Fitting a helical minibinder to a 6-pyruvoyl tetrahydropterin synthase family protein

How can a pair of helices cover a surface on which nonpolar side chains sit among charged ones? Burying the nonpolar groups releases water, but covering a charge is costly unless it finds a partner. This site, on a 6-pyruvoyl tetrahydropterin synthase family protein from Betaproteobacteria, poses that problem to a 69-residue minibinder. All structures here are models, and every statement about binding is a prediction drawn from them, not a measurement.

Target: MFETSTAGSRRDASGFTIWKELRFEAACPFDDAGRYTGHSYLTRLYLHGSQLDVHAGWLRDFAEVKAIFKPIYQQLDHYALDCISDLSTYDNGSLAAWLVGQLNDTLPELRAVEVFESEQRGAAAYVQRSCDVHC

Starting binder: MSEEEAKEFEERIEALRRRARSLLAEIDELKARPDFSPEDPEYRELLSDLEQVTSNLTALKQEYREAQQ

The two are predicted to dock like this:
Amino acid sequence: MFETSTAGSRRDASGFTIWKELRFEAACPFDDAGRYTGHSYLTRLYLHGSQLDVHAGWLRDFAEVKAIFKPIYQQLDHYALDCISDLSTYDNGSLAAWLVGQLNDTLPELRAVEVFESEQRGAAAYVQRSCDVHC
Amino acid sequence: MSEEEAKEFEERIEALRRRARSLLAEIDELKARPDFSPEDPEYRELLSDLEQVTSNLTALKQEYREAQQ
């Protein structure tokens, strides 16, 4: 079973944003000479929903988020990032955007993914809202 | 790979996406019942099904990308 780090929530005027943090260890291609650097990555998934959505329940329980994320985690943890065939650049932003692409169609509450290679270096990718598919 | 093969992959991927979204809708409906408990075997089964579907979706997406090389 993979480990999750922490989760929290933050109130704002349009509802709540909650987040789920997950860690994995991966090697990042670092140059054209076939060298790698290892990182302890932190990913943070941001989910948004209305605080008044009581009859549908709060959007996603963390068990549900974990069920969706687990197979993606298994592709990443203890692998080199160039093993992911549809990832062609390996910076934090590219990985965040890739994660958005993996999650967006199955996790409709997703708003953003942050990826950090360290406490001091990270990037975010944001879900681009198309015309509302749910409407 | 041929255009026909790519279309077949995309149809299979879309079917799994729809299945995952349907499972999430079933979970939402179950959780809206006044007597809902997270211990409900029906809920636990839906979570297990969701995990399996998303695992299959992830594997199929990887297979598709590898076939494009």

The binder's second helix runs along the target's helical stretch from A63 to Q75, while its first helix reaches the target's R60, E64, D105 and T106. Each mutant is built on and compared with the baseline, the best design so far, which is initially the starting binder.

1. L to D at position 47 is predicted to be strongly deleterious. In the second helix, the binder's L47 rests against the target's A63 and E64, and the mutant has no reliable docked model. Aspartate removes nonpolar surface and probably sets one negative charge beside another. The baseline stays.

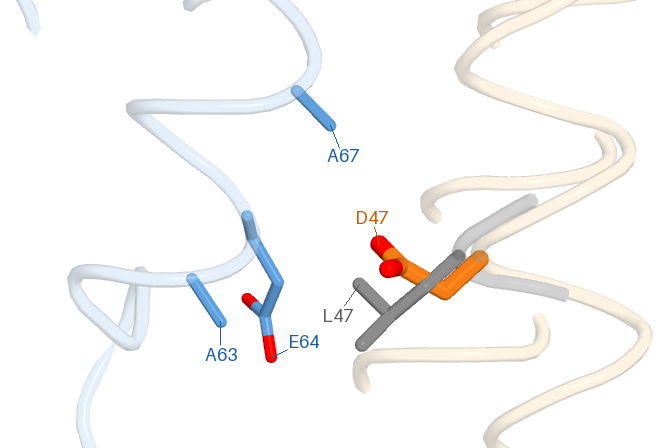
L to D at position 47 near the target's A63, E64 and A67, overlaid on the earlier pose, with the old side chain gray, the new one orange and target residues blue. These views use one predicted model apiece and draw its polar contacts as dashes; the text goes by what most predictions agree on, which may be fewer bonds.

2. With K to I at position 31 and E to D at position 51, predicted affinity falls sharply. The binder's K31, in the first helix, forms a salt bridge with the target's E64, and its E51, in the second, touches the target's A67 and pairs with K70. Isoleucine has no charge and aspartate has less reach, so either replacement could explain why no convincing complex emerges.

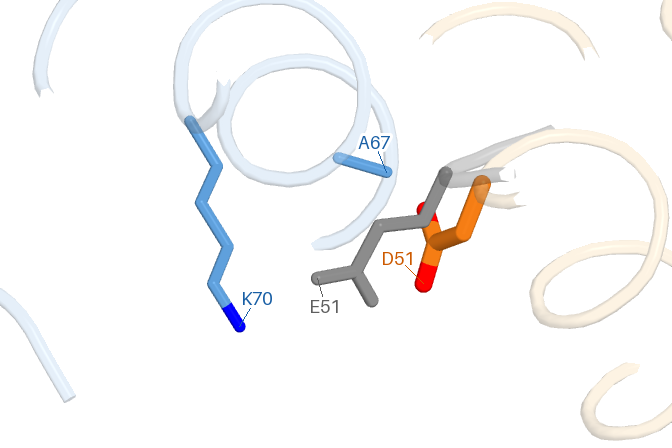
E to D at position 51, laid onto the earlier pose beside the target's A67 and K70.

3. Combining D to A at position 28 with K to R at position 61 sends computed binding far down. Alanine cannot keep the first helix's salt bridge to the target's R60, while arginine enlarges a second-helix residue that only grazes the target's G101 and Q102. The mutant's placement is uncertain, and the two effects cannot be separated.

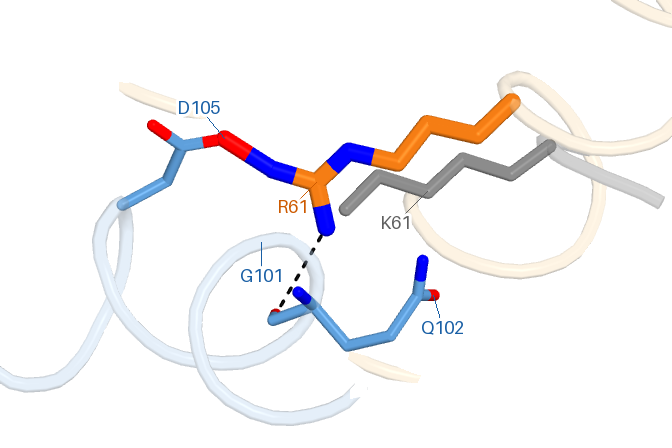
K to R at position 61, with the target's G101, Q102 and D105.

4. The mutant with A to E at position 20 and E to K at position 51 is predicted to bind much more weakly. The binder's small A20, in the first helix, lies against the target's T106, where glutamate may be crowded. Lysine at 51 would face the like charge of the target's K70. No dependable pose is found, and either replacement could be responsible.

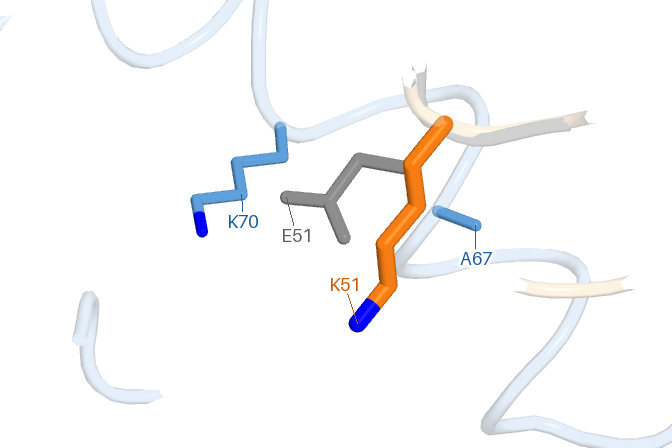
E to K at position 51, superimposed on the earlier pose near the target's A67 and K70.

5. E to S at position 51 is predicted to be beneficial. The salt bridge to the target's K70 gives way to a hydrogen bond with the backbone of its A67. The binder's L24, L47 and T54 gain packing on the target's P108, A67 and P71, respectively, while binder R21 loses its contacts with target D105 and P108, and L24 leaves target R60. A smaller side chain may let the helices settle closer. This mutant becomes the baseline.

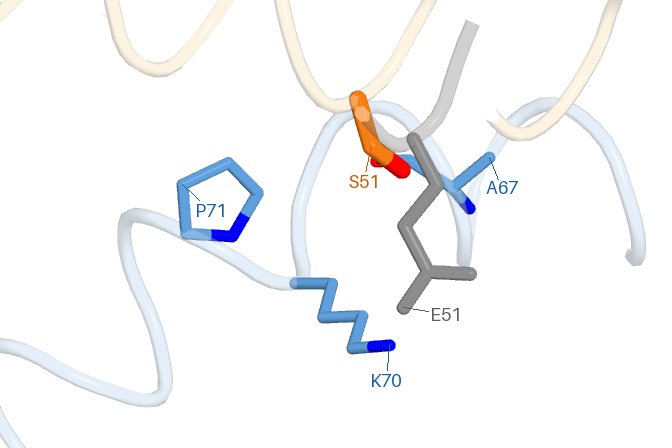
E to S at position 51, with the target's A67, K70 and P71.

6. Predicted affinity rises with R to F at position 65. Near the end of the binder's second helix, arginine lies against the target's loop residue D86, whereas phenylalanine covers both S85 and D86. A flat ring plausibly offers this loop a better packing surface than a flexible chain does, even beside an acid. F65 is carried forward.

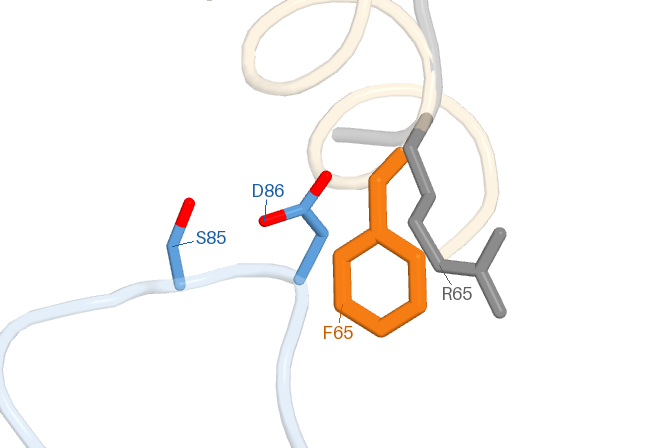
R to F at position 65, beside the target's S85 and D86.

7. Together, I to L at position 13 and Q to K at position 62 are predicted to be helpful. Position 13, in the first helix, goes from no stable contact to brushing the target's D105. The binder's Q62 hydrogen-bonds to the target's Q75 and packs on D86, while K62 only skims target S85 and D86; binder E66 also loses its packing on S85. These contacts do not explain the gain, though lysine's charge might suit the nearby acid. Both replacements enter the baseline.

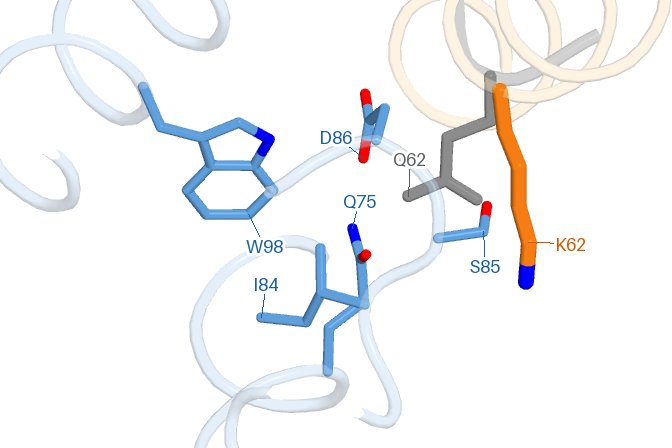
Q to K at position 62, among the target's Q75, I84, S85, D86 and W98.

8. Computed binding goes up with D to L at position 40 and T to S at position 58. Position 40, in the binder's loop, has no steady contact before or after. In the second helix, T58 hydrogen-bonds to the target's Q102, and S58 reaches Q75 as well. Losing a methyl group may free the hydroxyl to lie between these amides, but neither replacement is tested alone. Both are kept.

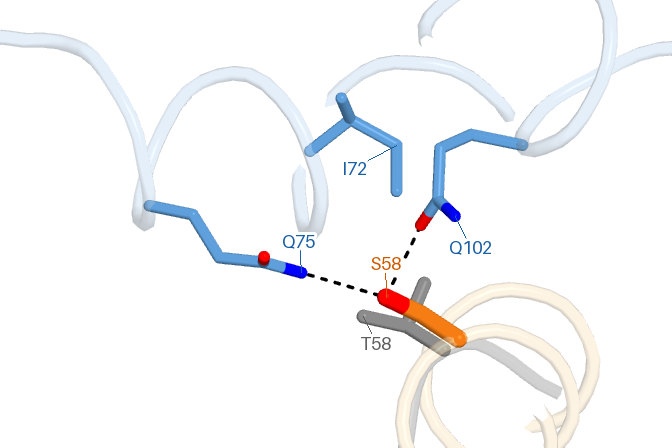
T to S at position 58, with the target's I72, Q75 and Q102.

9. I to V at position 27, paired with V to R at position 53, is predicted to be harmful. Both side chains at first-helix position 27 pack on the target's E64, and both at second-helix position 53 scarcely reach its T106. The binder's K31 even gains packing on E64, so the contacts leave the loss unexplained. The baseline is unchanged.

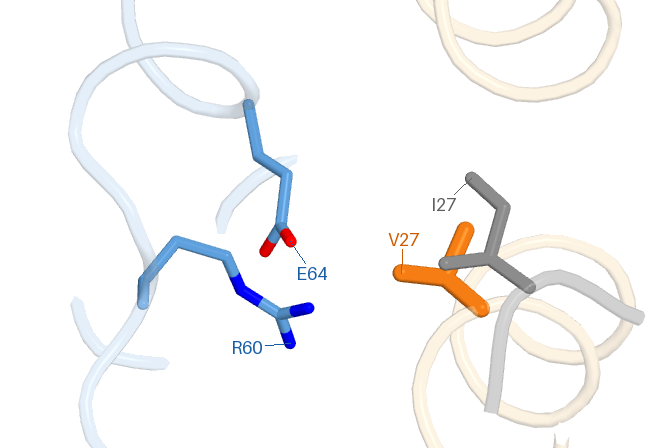
I to V at position 27, near the target's R60 and E64.

10. With K to Q at position 31 and F to I at position 65, the binder is predicted to bind far more weakly. Its K31 now forms salt bridges with the target's D61 and E64, which neutral glutamine cannot do. Branched isoleucine may also fit the target's S85 and D86 less well than a ring. There is no trustworthy pose, and the loss cannot be assigned to one replacement.

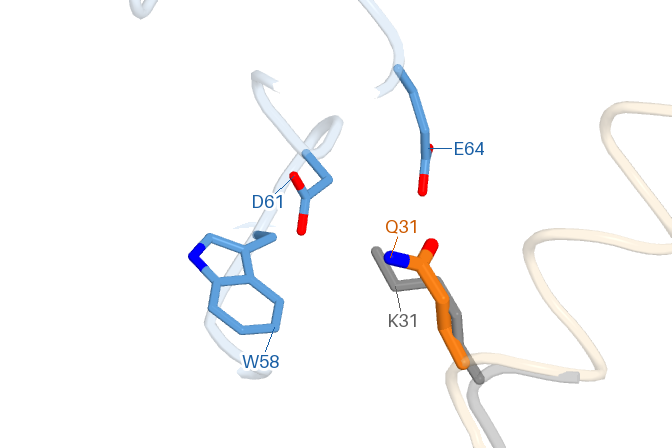
K to Q at position 31, overlaid on the earlier pose with the target's W58, D61 and E64.

11. S to A at position 51 is predicted to be neutral. The hydrogen bond to the backbone of the target's A67 disappears, and alanine only lightly touches target A67 and P71. This suggests that serine's advantage over glutamate comes from being small and uncharged more than from its hydroxyl. The baseline retains S51.

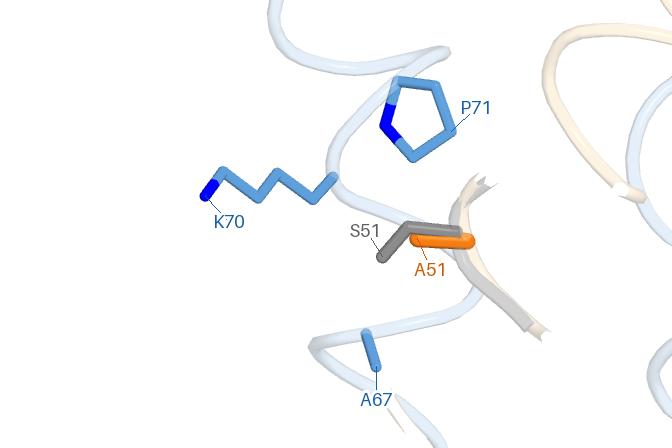
S to A at position 51, with the target's A67, K70 and P71.

12. Predicted affinity falls steeply for Y to R at position 43 with L to E at position 47. In the second helix, the binder's Y43 packs on and hydrogen-bonds to the target's E64, and L47 covers target A63, E64 and A67. The mutant cannot be placed with confidence. An acid at 47 is probably unfavorable again, as in mutant 1, though losing the tyrosine may contribute.

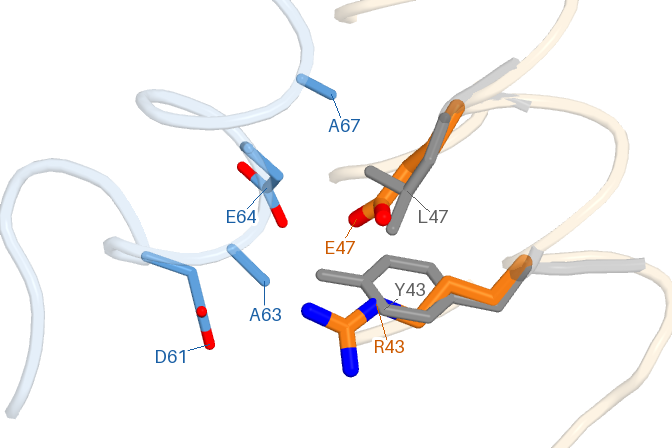
L to E at position 47 and Y to R at position 43, laid onto the earlier pose near the target's D61, A63, E64 and A67.

13. The combination of L to F at position 24 and Y to Q at position 43 is predicted to be very harmful. The binder's L24 packs on the target's P108 and its Y43 engages target E64, but neither new residue holds a contact. The pose shifts, and binder F65 and E66 both lose the target's S85. Extra bulk at 24, the missing ring at 43, or both may unseat the helices.

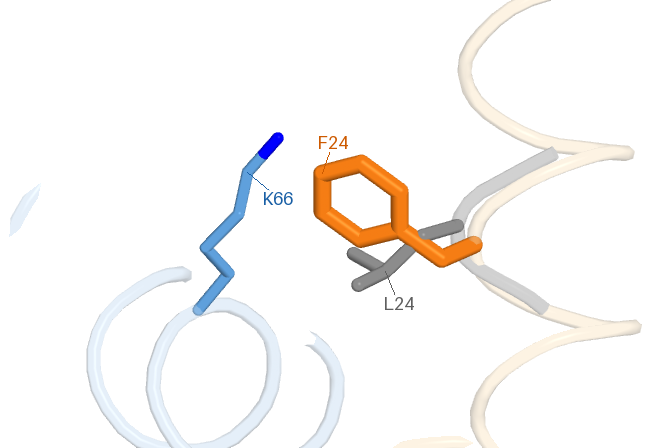
L to F at position 24, with the target's K66 and the old binder laid onto the new pose.

14. For V to L at position 53 with L to P at position 57, computed binding goes down a long way. The binder's V53 grazes the target's T106, and its L57 grazes D105 and T106; the mutant yields no credible complex. Proline lacks a backbone NH and may kink the second helix, although the larger residue at 53 could also matter.

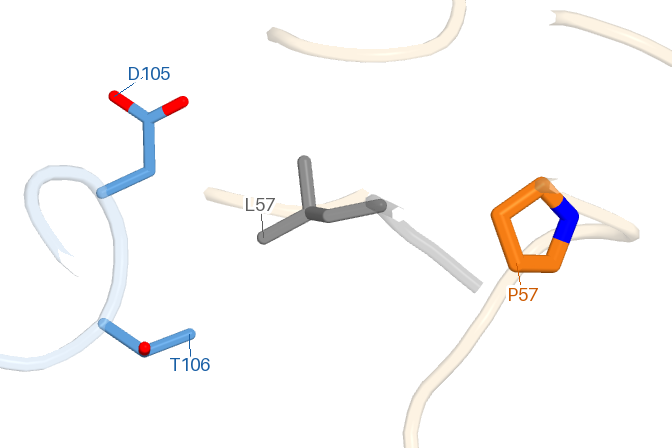
L to P at position 57, superimposed on the earlier pose by the target's D105 and T106.

15. D to Q at position 28 is predicted to be harmless, with no clear gain. The binder's D28 by now makes only faint contact with the target's R60, and glutamine has no lasting contact. The original salt bridge is already gone, so there seems to be little to lose. D28 stays.

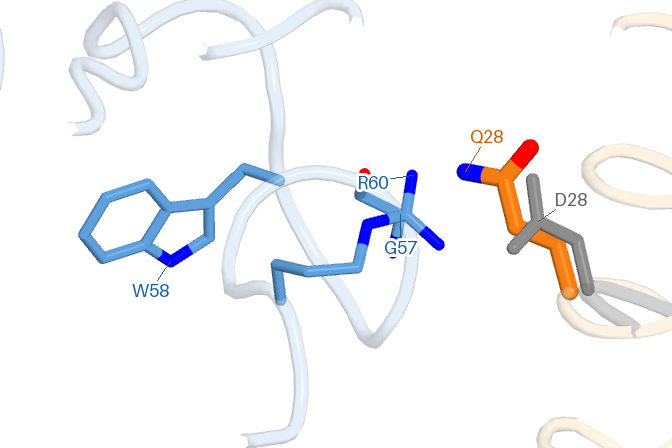
D to Q at position 28, near the target's G57, W58 and R60.

16. V to Y at position 53 is predicted to be severely deleterious. Valine just reaches the target's T106, whereas tyrosine packs on the target's F62 and hydrogen-bonds to its backbone, in a different pose. The ring probably does not fit the original arrangement, and its new contacts do not make up for leaving it. The baseline keeps V53.

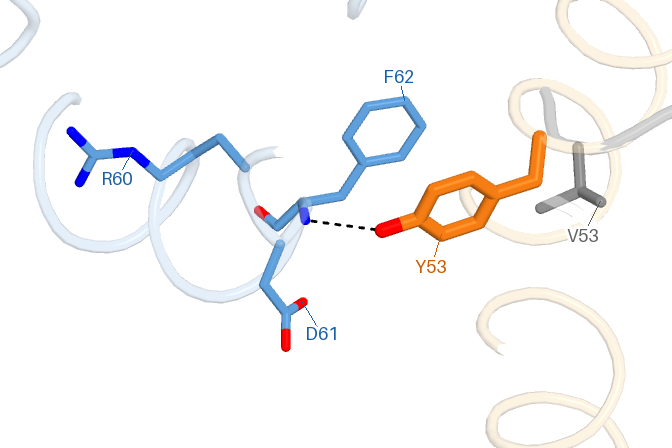
V to Y at position 53, with the target's R60, D61 and F62 and the old binder laid onto the new pose.

17. Predicted affinity holds steady with F to H at position 65. Histidine still packs on the target's D86, though no longer on S85. A flat ring, polar or not, therefore seems sufficient against this loop. The baseline keeps F65.

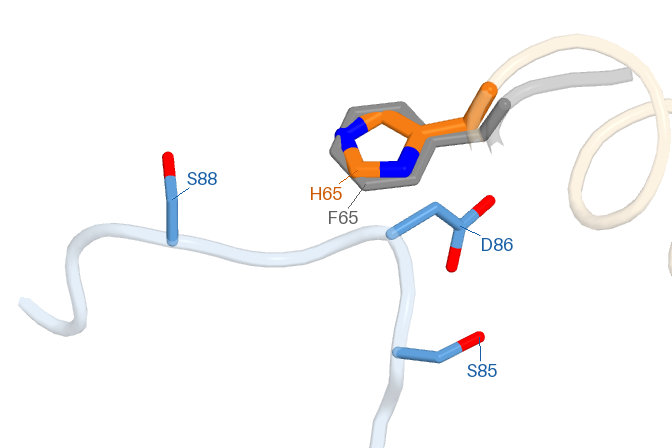
F to H at position 65, beside the target's S85, D86 and S88.

18. T to A at position 54 leaves computed binding about the same. In the middle of the second helix, the binder's T54 hydrogen-bonds to the backbone of the target's I68 and packs on target I68, P71 and I72. Alanine keeps only the packing on I68 and P71, which apparently suffices. T54 remains.

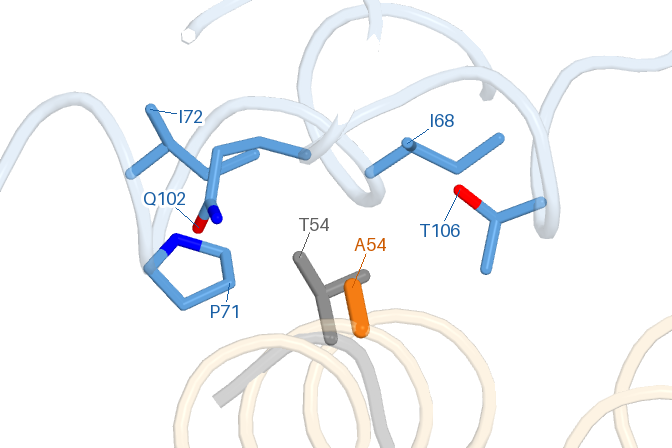
T to A at position 54, with the target's I68, P71, I72, Q102 and T106.

The best design overall is mutant 8, which is predicted to bind far more tightly than the starting binder and has a confidently modelled interface. It carries L13, L40, S51, S58, K62 and F65.

Final binder: MSEEEAKEFEERLEALRRRARSLLAEIDELKARPDFSPELPEYRELLSDLSQVTSNLSALKKEYFEAQQ

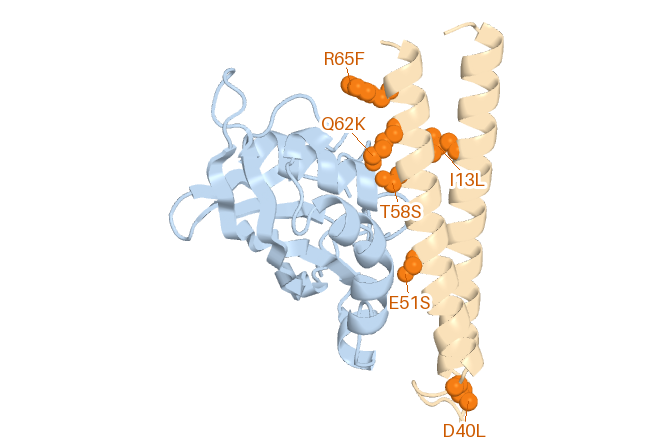
The whole final complex, with the target pale blue, the binder pale orange and side chains that differ from the start as orange spheres.

What does this target want from a binder? The predictions favor a nonpolar center, with binder L47 over the target's A63, E64 and A67 and binder L50 against its I68. Next to these they favor compact, uncharged side chains: serine or alanine at binder position 51, and threonine or alanine at 54. At binder position 65, they favor a flat ring against the target's D86.

Around this center, the best model matches polar groups. Binder K31 and Y43 meet the target's E64, and binder S58 bridges its Q75 and Q102. Binder R17 and K61 pair with the target's D105, and in this final model binder K62 pairs with its D86. Binder A20 and L24 add packing on the target's T106 and P108. Support for these choices is less direct, because none is tested alone.

The predictions argue against an acid at binder position 47 and a bulky ring at 53 and, from paired replacements only, against proline within the second helix or giving up K31 or Y43. They favor close fit over keeping every polar bond, since the salt bridge at binder position 51 and the backbone hydrogen bonds at 51 and 54 can each be removed without a predicted loss.